# Nanobody substitutions against a bacterial CsbD family protein

The target is a bacterial CsbD family protein with the sequence: MIKRTLTAIALSTALVSGVVYADGVWDQIEGNWTQFKGQVQDTWGELTDDEMDQIEGKRDQLVGIIQEKYGLAKEAAEQQVDEWAEKIGS

The starting nanobody (VHH), numbered sequentially rather than by an antibody scheme, is: QVQLQESGGGLVQAGGSLRLSCAVSGSYGDILNYDWYRQAPGKQRELVASLNSSGFAIYADSVKGRFTITRDNAKNTVYLQMNSLKPEDTAVYYCHAVTKDWEESGRRRTYWGQGTQVTVSS

Backbone model:
């Protein structure tokens, strides 16, 4: 029936191309991690060099290490990370 | 052992300003993070502003450009300067801090103040 054809096409093209639309600041951070390490460590001075290597520019890794090192709830750490990323993307 | 004492709340007309203070006393290691939260009657407590030990500050969208968080390390005090106040800013404001433990520097401790009332009349 017509419904199956439309459903499959719509789901596969619009929102999964969020892959194309997810070329956001975190793709740039991950691809250029060496350039961003210093800024991250300036922002969160408790992070060690080994932890910076562990993060590899990945948002969830940075959030998790900030939670641990700063004793923050996940949501508070996410807000710090997301605000930092917004400032560097502007 | 550690106490957070807020002050500076009160009644103010819309468009006015207040400065909240929160002094940290007791035995603690380095302070890693200060936060200001607020809670209006019947609502969930929400983050207003945060300032980490490196000076990185963040703000809730509803207060950006109006509120400024700062600290005075010599006094172990964090401030919230609140300008252009609106009736919807009416809430109890709470200071919150994360510290290293006094004896175990790898350990983190969190503390809340008692809260201070801010009331903004139209």
């Amino acid at each position: 029936m017509i419904k199956r054809t439309l459903t499959a096409i719509a789901l596969s093209t619009a929102l999964v191309s969020g892959v194309v639309y997810a070329d956001g600041v975190w793709d740039q951070i991950e691809g250029n991690w060496t350039q961003f390490k210093g800024q991250v460590q300036d922002t969160w001075g408790e992070l060690t060099d080994d932890e910076m290597d562990q993060i590899e520019g990945k948002r969830d890794q940075l959030v998790g290490i900030i939670q641990e090192k700063y004793g923050l709830a996940k949501e508070a750490a996410e807000q710090q990370v997301d605000e930092w990323a917004e400032k560097i993307g502007s | 052992q550690v106490q957070l004492q807020e002050s500076g709340g009160g009644l103010v007309q819309a468009g006015g300003s207040l400065r909240l203070s929160c002094a940290v006393s007791g035995s603690y290691g380095d302070i890693l993070n200060y936060d200001w939260y607020r809670q209006a009657p019947g609502k969930q407590r929400e983050l207003v502003a945060s300032l980490n030990s490196s000076g990185f500050a963040i703000y809730a969208d509803s207060v950006k450009g109006r509120f400024t968080i700062t600290r005075d390390n010599a006094k172990n005090t964090v401030y919230l300067q609140m300008n252009s106040l609106k009736p919807e800013d009416t809430a109890v404001y709470y200071c919150h801090a994360v510290t290293k433990d006094w004896e175990e520097s790898g350990r983190r401790r969190t503390y809340w103040g008692q809260g201070t009332q801010v009331t903004v009349s139209s």

All structures are predicted, and the outcomes are computed from their interfaces rather than measured.

## S54T

The CDR2 substitution S54T ranks worse than the starting design, which remains the incumbent. S54 hydrogen-bonds to the backbone of target loop residue G45, whereas threonine rests against target T43 and bonds to its backbone instead. The added methyl group may steer the hydroxyl away from its better partner.

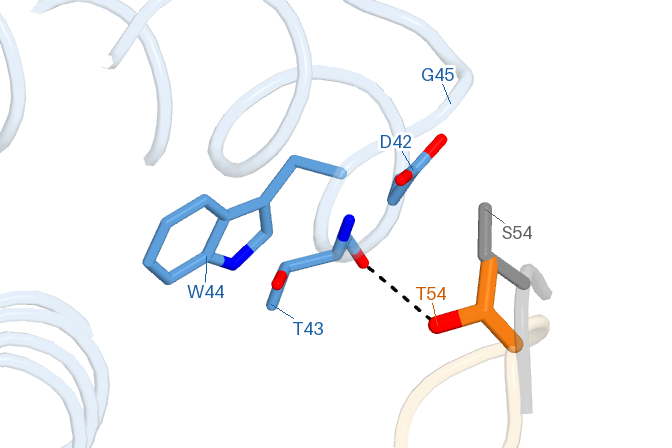
S54T beside target D42, T43, W44 and G45, with the old side chain gray, the new one orange and target residues blue. These views use one predicted model apiece and draw its polar contacts as dashes; a bond that most other predictions lack is treated as absent in the text.

## L32M and F56Q

Pairing L32M in CDR1 with F56Q in CDR2 leaves computed binding about level, and neither is kept. The nanobody docks differently: position 32 trades target E46 and Y70 for Q80, and glutamine only grazes target Q79, where phenylalanine had covered T43, Q80, E83, W84 and K87. These sparser contacts do not explain the tie.

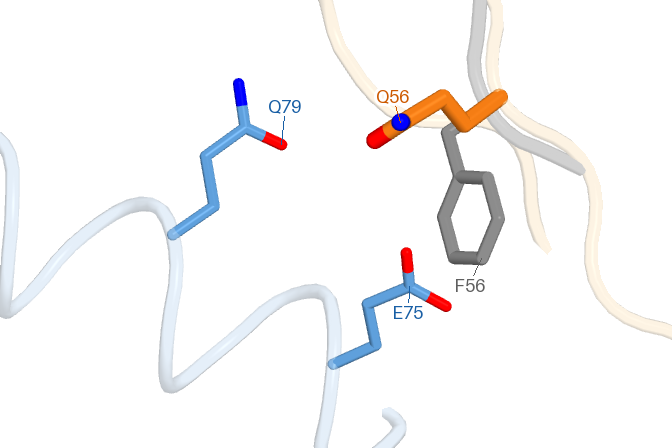
F56Q near target E75 and Q79, with the old binder superimposed on the new pose.

## N52L and F56W

The CDR2 mutant carrying N52L and F56W scores far below the incumbent. It has no reliable placement on the target. Leucine cannot reproduce the hydrogen bond from N52 to the target T43 backbone, and tryptophan may be too bulky, but the effects cannot be separated.

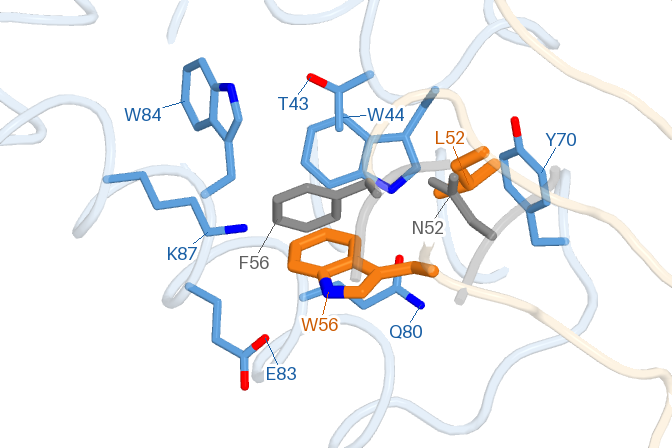
N52L and F56W among target T43, W44, Y70, Q80 and W84.

## F56Y

F56Y is predicted to bind more tightly and becomes the incumbent. The ring still lies against target T43, Q80 and W84, and exchanges E83 and K87 for W44. Tyrosine also hydrogen-bonds to the backbone of target Q80 and W84, so its hydroxyl probably anchors the ring against this helix.

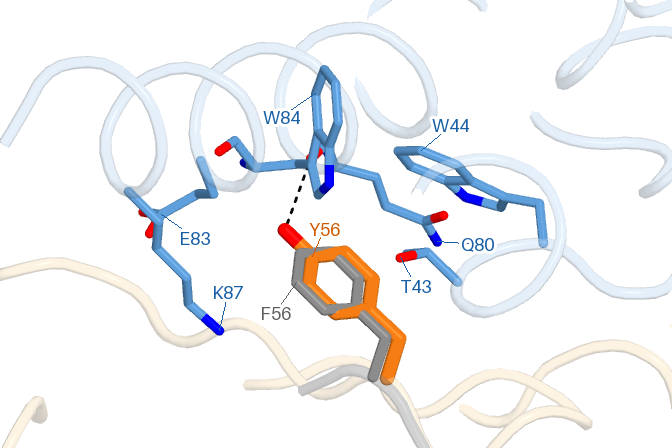
F56Y with target T43, W44, Q80, E83, W84 and K87.

## N52V

With N52V, computed binding goes down sharply. Valine touches target W44 but cannot make asparagine's bond to the T43 backbone. The pose shifts, and binder S54, Y56 and R108 lose their contacts with target G45, W44 and G71, respectively. N52 therefore appears to hold the wider interface in register.

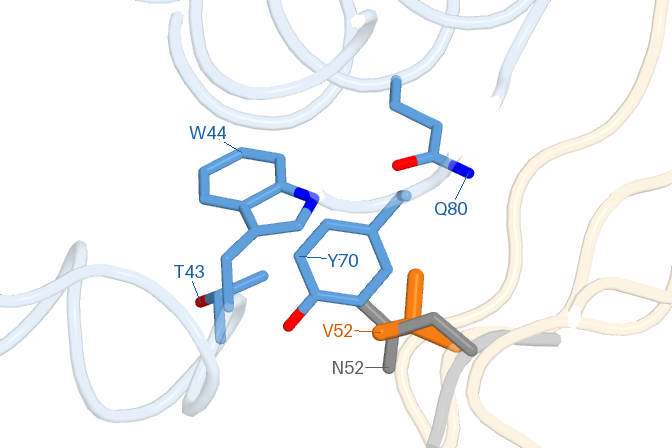
N52V beside target T43, W44, Y70 and Q80.

## N52V and R108K

Combining N52V with R108K in CDR3 ranks far worse than the incumbent. R108 had bonded to the target K69 backbone and touched G71, but the mutant's placement is too uncertain to assign contacts. N52V alone could account for the decline, so little can be inferred about lysine.

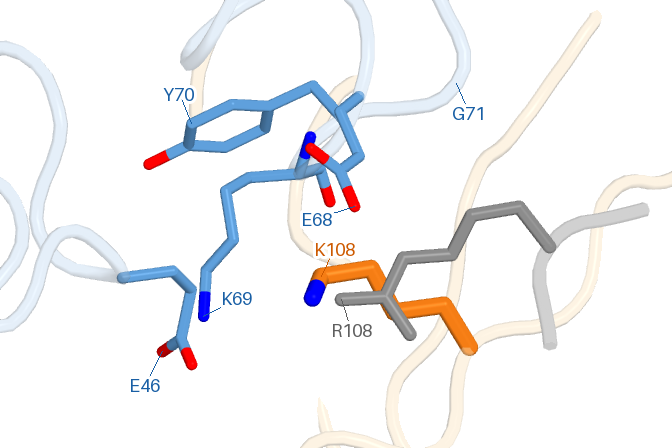
R108K near target E46, E68, K69, Y70 and G71.

## G29S and N52V

The modelled interface deteriorates greatly with G29S and N52V. No dependable pose emerges. G29, in the binder's CDR1, has no consistent target contact to lose, leaving the missing N52 hydrogen bond as the likelier cause.

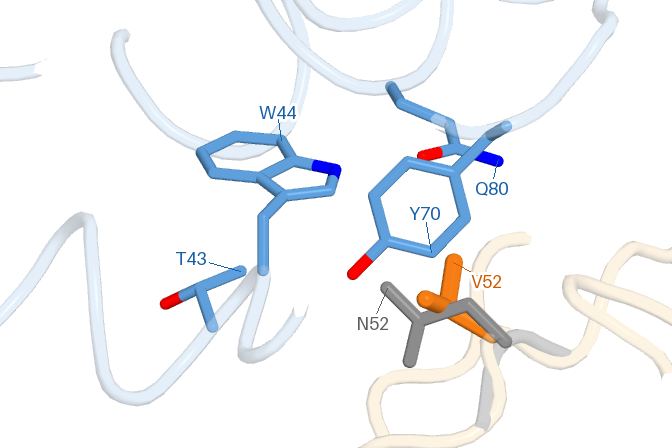
N52V overlaid on the earlier pose, near target T43, W44, Y70 and Q80.

## N33V and V98I

Together, N33V in CDR1 and V98I in CDR3 score above the incumbent, and both are carried forward. Position 33 gives up a hydrogen bond to target Q80 and now meets Y70 as well as L72. The longer isoleucine keeps target G71 and reaches L72. Fuller nonpolar packing around this loop plausibly helps, although neither substitution is tested alone.

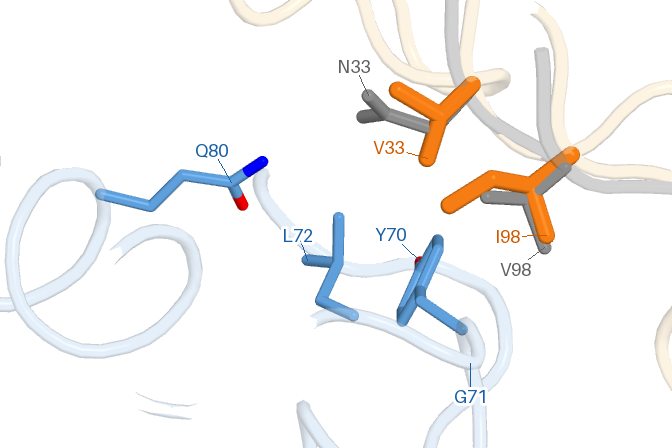
N33V and V98I with target Y70, G71, L72 and Q80.

## S54T and I58L

The CDR2 mutant with S54T and I58L is predicted to bind much more weakly. Threonine replaces the bond to target G45 with backbone bonds to D42 and T43. Leucine meets the same target residues as isoleucine (Q79, Q80 and E83), so its contacts do not reveal why the loss is so large.

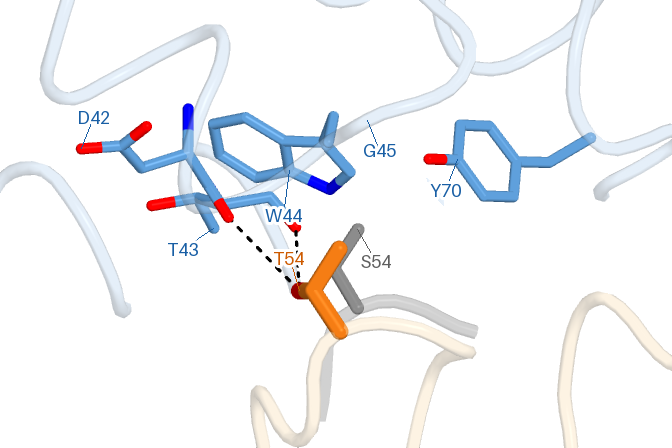
S54T beside target D42, T43, W44, G45 and Y70.

## S53N and I58V

S53N with I58V, both in CDR2, ranks about the same, and the incumbent stands. Serine only brushes target E46 and Y70, whereas asparagine hydrogen-bonds to E46. The shorter valine retains target Q80 and E83 but loses Q79. Gain and loss may cancel, or both may be minor.

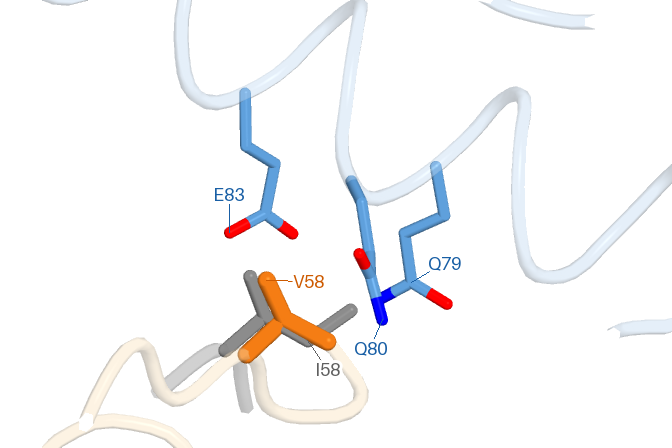
I58V against target Q79, Q80 and E83.

## S54T and I58V

Computed binding goes down when S54T accompanies I58V. Threonine again leaves target G45 for D42 and T43, while valine preserves all of isoleucine's partners. Every mutant containing S54T has declined, suggesting that the particular backbone partner matters. The milder loss than with S54T and I58L suggests that valine fits position 58 better than leucine.

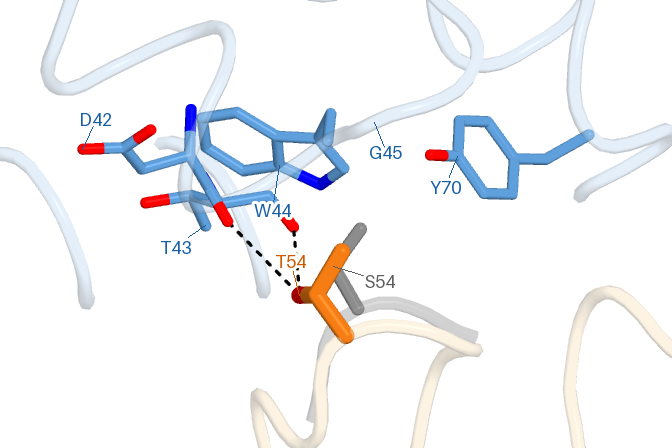
S54T with target residues D42 to G45 and Y70.

## Y56K, A57V, I58V and K100Y

The mutant combining Y56K, A57V, I58V and K100Y scores far below the incumbent. It cannot be placed with confidence. Lysine removes the ring at position 56, and tyrosine cannot keep the salt bridge from binder K100 to target E46. Both are plausible causes, whereas A57 had only skimmed target K87 and I58V was tolerated earlier.

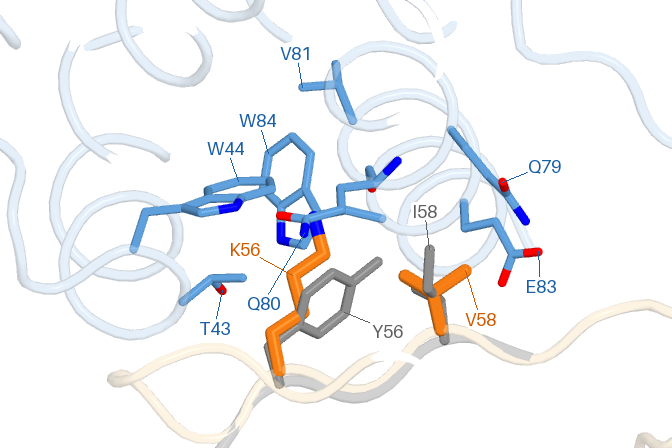
Y56K and I58V overlaid on the earlier pose, near target T43, W44, Q79, Q80, E83 and W84.

## S53N, I58V, R108K and T110Y

The modelled interface improves with S53N, I58V, R108K and T110Y, and this mutant becomes the incumbent. N53 bonds to target E46, and V58 keeps Q79, Q80 and E83. In CDR3, lysine shifts the backbone bond from target K69 to E68 and lies along K69, Y70 and G71. Y110 bonds to the target G71 backbone, where threonine had no stable contact.

The backbone of binder Y59 also gains a bond to target Q79, while I98 loses target L72. Because S53N with I58V was neutral, the CDR3 pair probably supplies the gain, though its members are not separated.

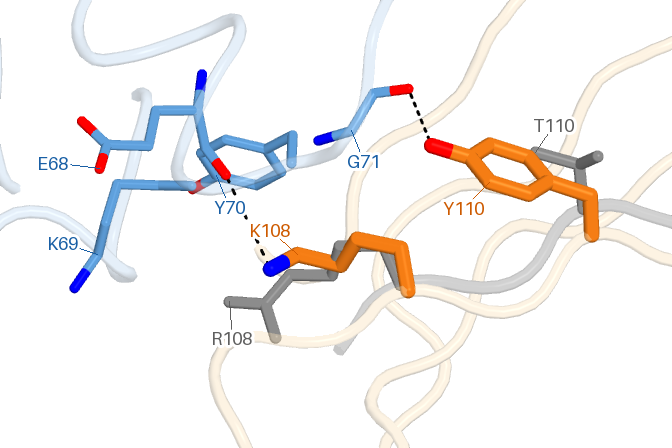
R108K and T110Y along target E68, K69, Y70 and G71.

## Y56T

Y56T ranks far worse than the incumbent. The nanobody relocates, with threonine meeting target V25, Q28 and G89. This short side chain presumably cannot both cover target T43 and W44 and reach the Q80 and W84 backbone as tyrosine does.

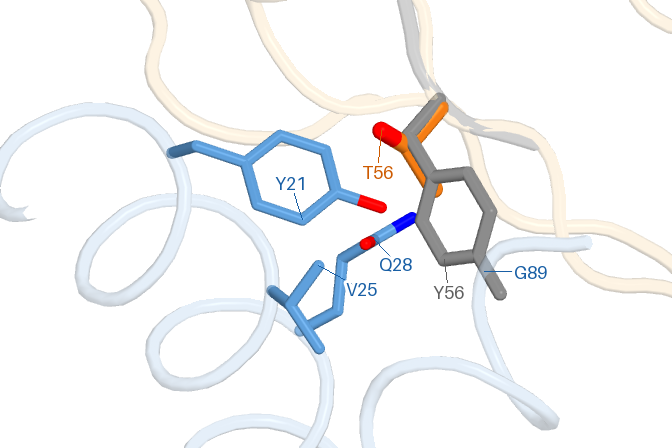
Y56T near target Y21, V25, Q28 and G89, with the old binder superimposed on the new pose.

## S54Y

Weaker binding is predicted for S54Y. Tyrosine rests on target G45 without serine's hydrogen bond, and binder I98 loses target G71. As with threonine, keeping a hydroxyl seems insufficient when it no longer meets the G45 backbone.

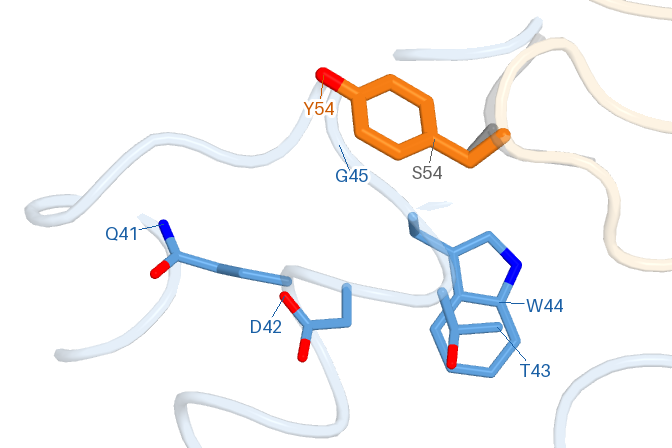
S54Y beside target residues Q41 to G45.

## N53A and Y59D

N53A with Y59D, both in CDR2, scores below the incumbent. Alanine forfeits the bond to target E46. Aspartate retains the main-chain bond to target Q79 but brings a negative charge near E83, and binder V58 slips off Q79. The lost bond, the repulsion or both could be responsible.

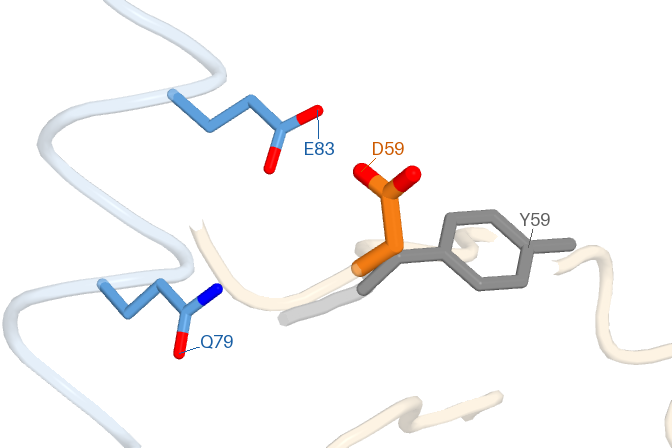
Y59D near target Q79 and E83.

## L32F, Y59R, I98S and K108R

Computed binding falls steeply with L32F, Y59R, I98S and K108R. No trustworthy pose remains to explain why. The substitutions alter the residues contacting target E46, Q79 and the E68 to G71 stretch all at once. Arginine served at position 108 in earlier incumbents, so it is unlikely to be the sole cause.

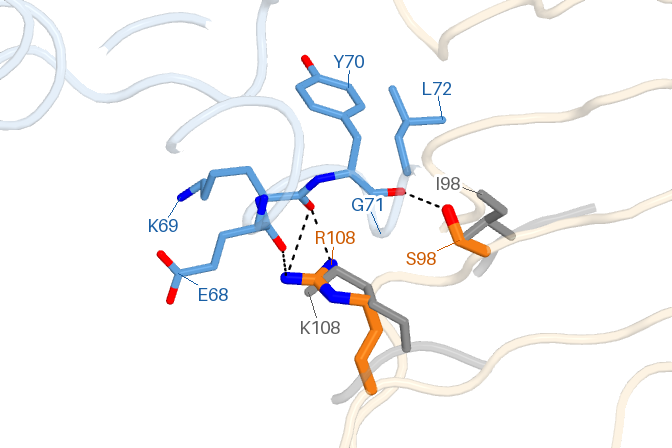
K108R and I98S near target residues E68 to L72.

## Y56L and Y110Q

The modelled interface deteriorates with Y56L and Y110Q, and the incumbent is retained. Leucine still covers target T43, W44 and Q80 but lacks tyrosine's backbone bonds, and glutamine scarcely reaches target G71. Binder V33 and N53 lose target Y70 and E46, respectively, and S54 moves from target G45 to D42 and T43. Packing alone may be insufficient at position 56, although either substitution could contribute.

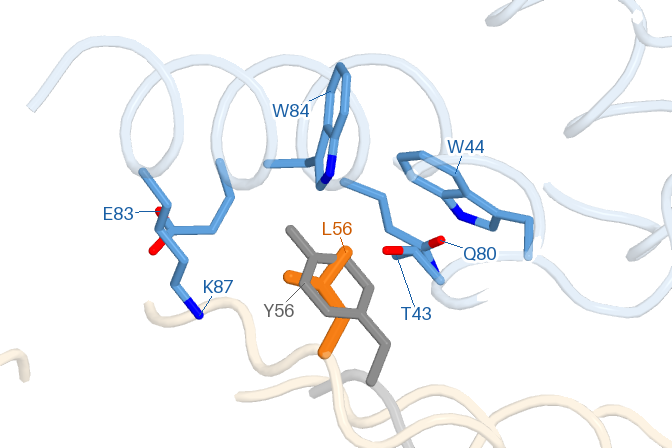
Y56L among target T43, W44, Q80, E83, W84 and K87.

## The final design and what the predictions favor

The best design carries N33V, S53N, F56Y, I58V, V98I, R108K and T110Y. It ranks far better than the start, and its interface is predicted with confidence.

Its sequence is: QVQLQESGGGLVQAGGSLRLSCAVSGSYGDILVYDWYRQAPGKQRELVASLNNSGYAVYADSVKGRFTITRDNAKNTVYLQMNSLKPEDTAVYYCHAITKDWEESGRKRYYWGQGTQVTVSS

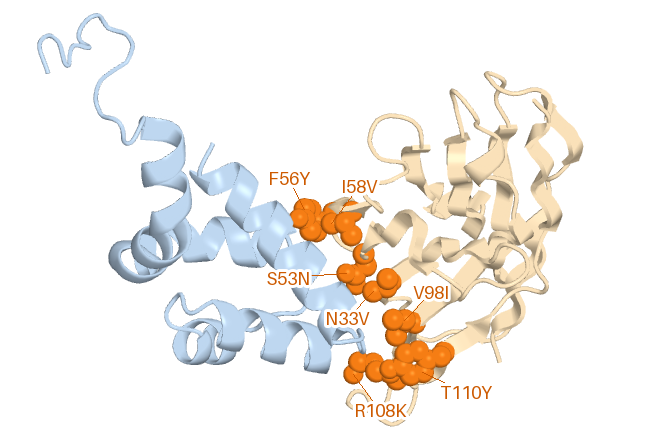
The final complex, with the target pale blue, the binder pale orange and side chains that differ from the start as orange spheres.

The predictions favor a binder that hydrogen-bonds to this target's backbone and packs closely around those bonds. CDR2 provides the clearest requirements: asparagine at 52 for target T43, a small serine at 54 for G45, and tyrosine at 56 to bridge T43 and W44 to the helix bearing Q80 and W84.

Support for the other positions comes from combined substitutions. It favors branched nonpolar side chains at binder 33 and 98 against target Y70 to L72, valine or isoleucine at 58, and lysine at 108 with tyrosine at 110 for the target E68 and G71 backbone. Binder N53 and K100 give target E46 polar and positively charged partners.

The changes to avoid are a nonpolar residue at binder 52, a bulkier residue at 54 and loss of the tyrosine at 56. Leucine at 58 and an acidic residue at 59, near target E83, are also suspect, though neither is tested alone.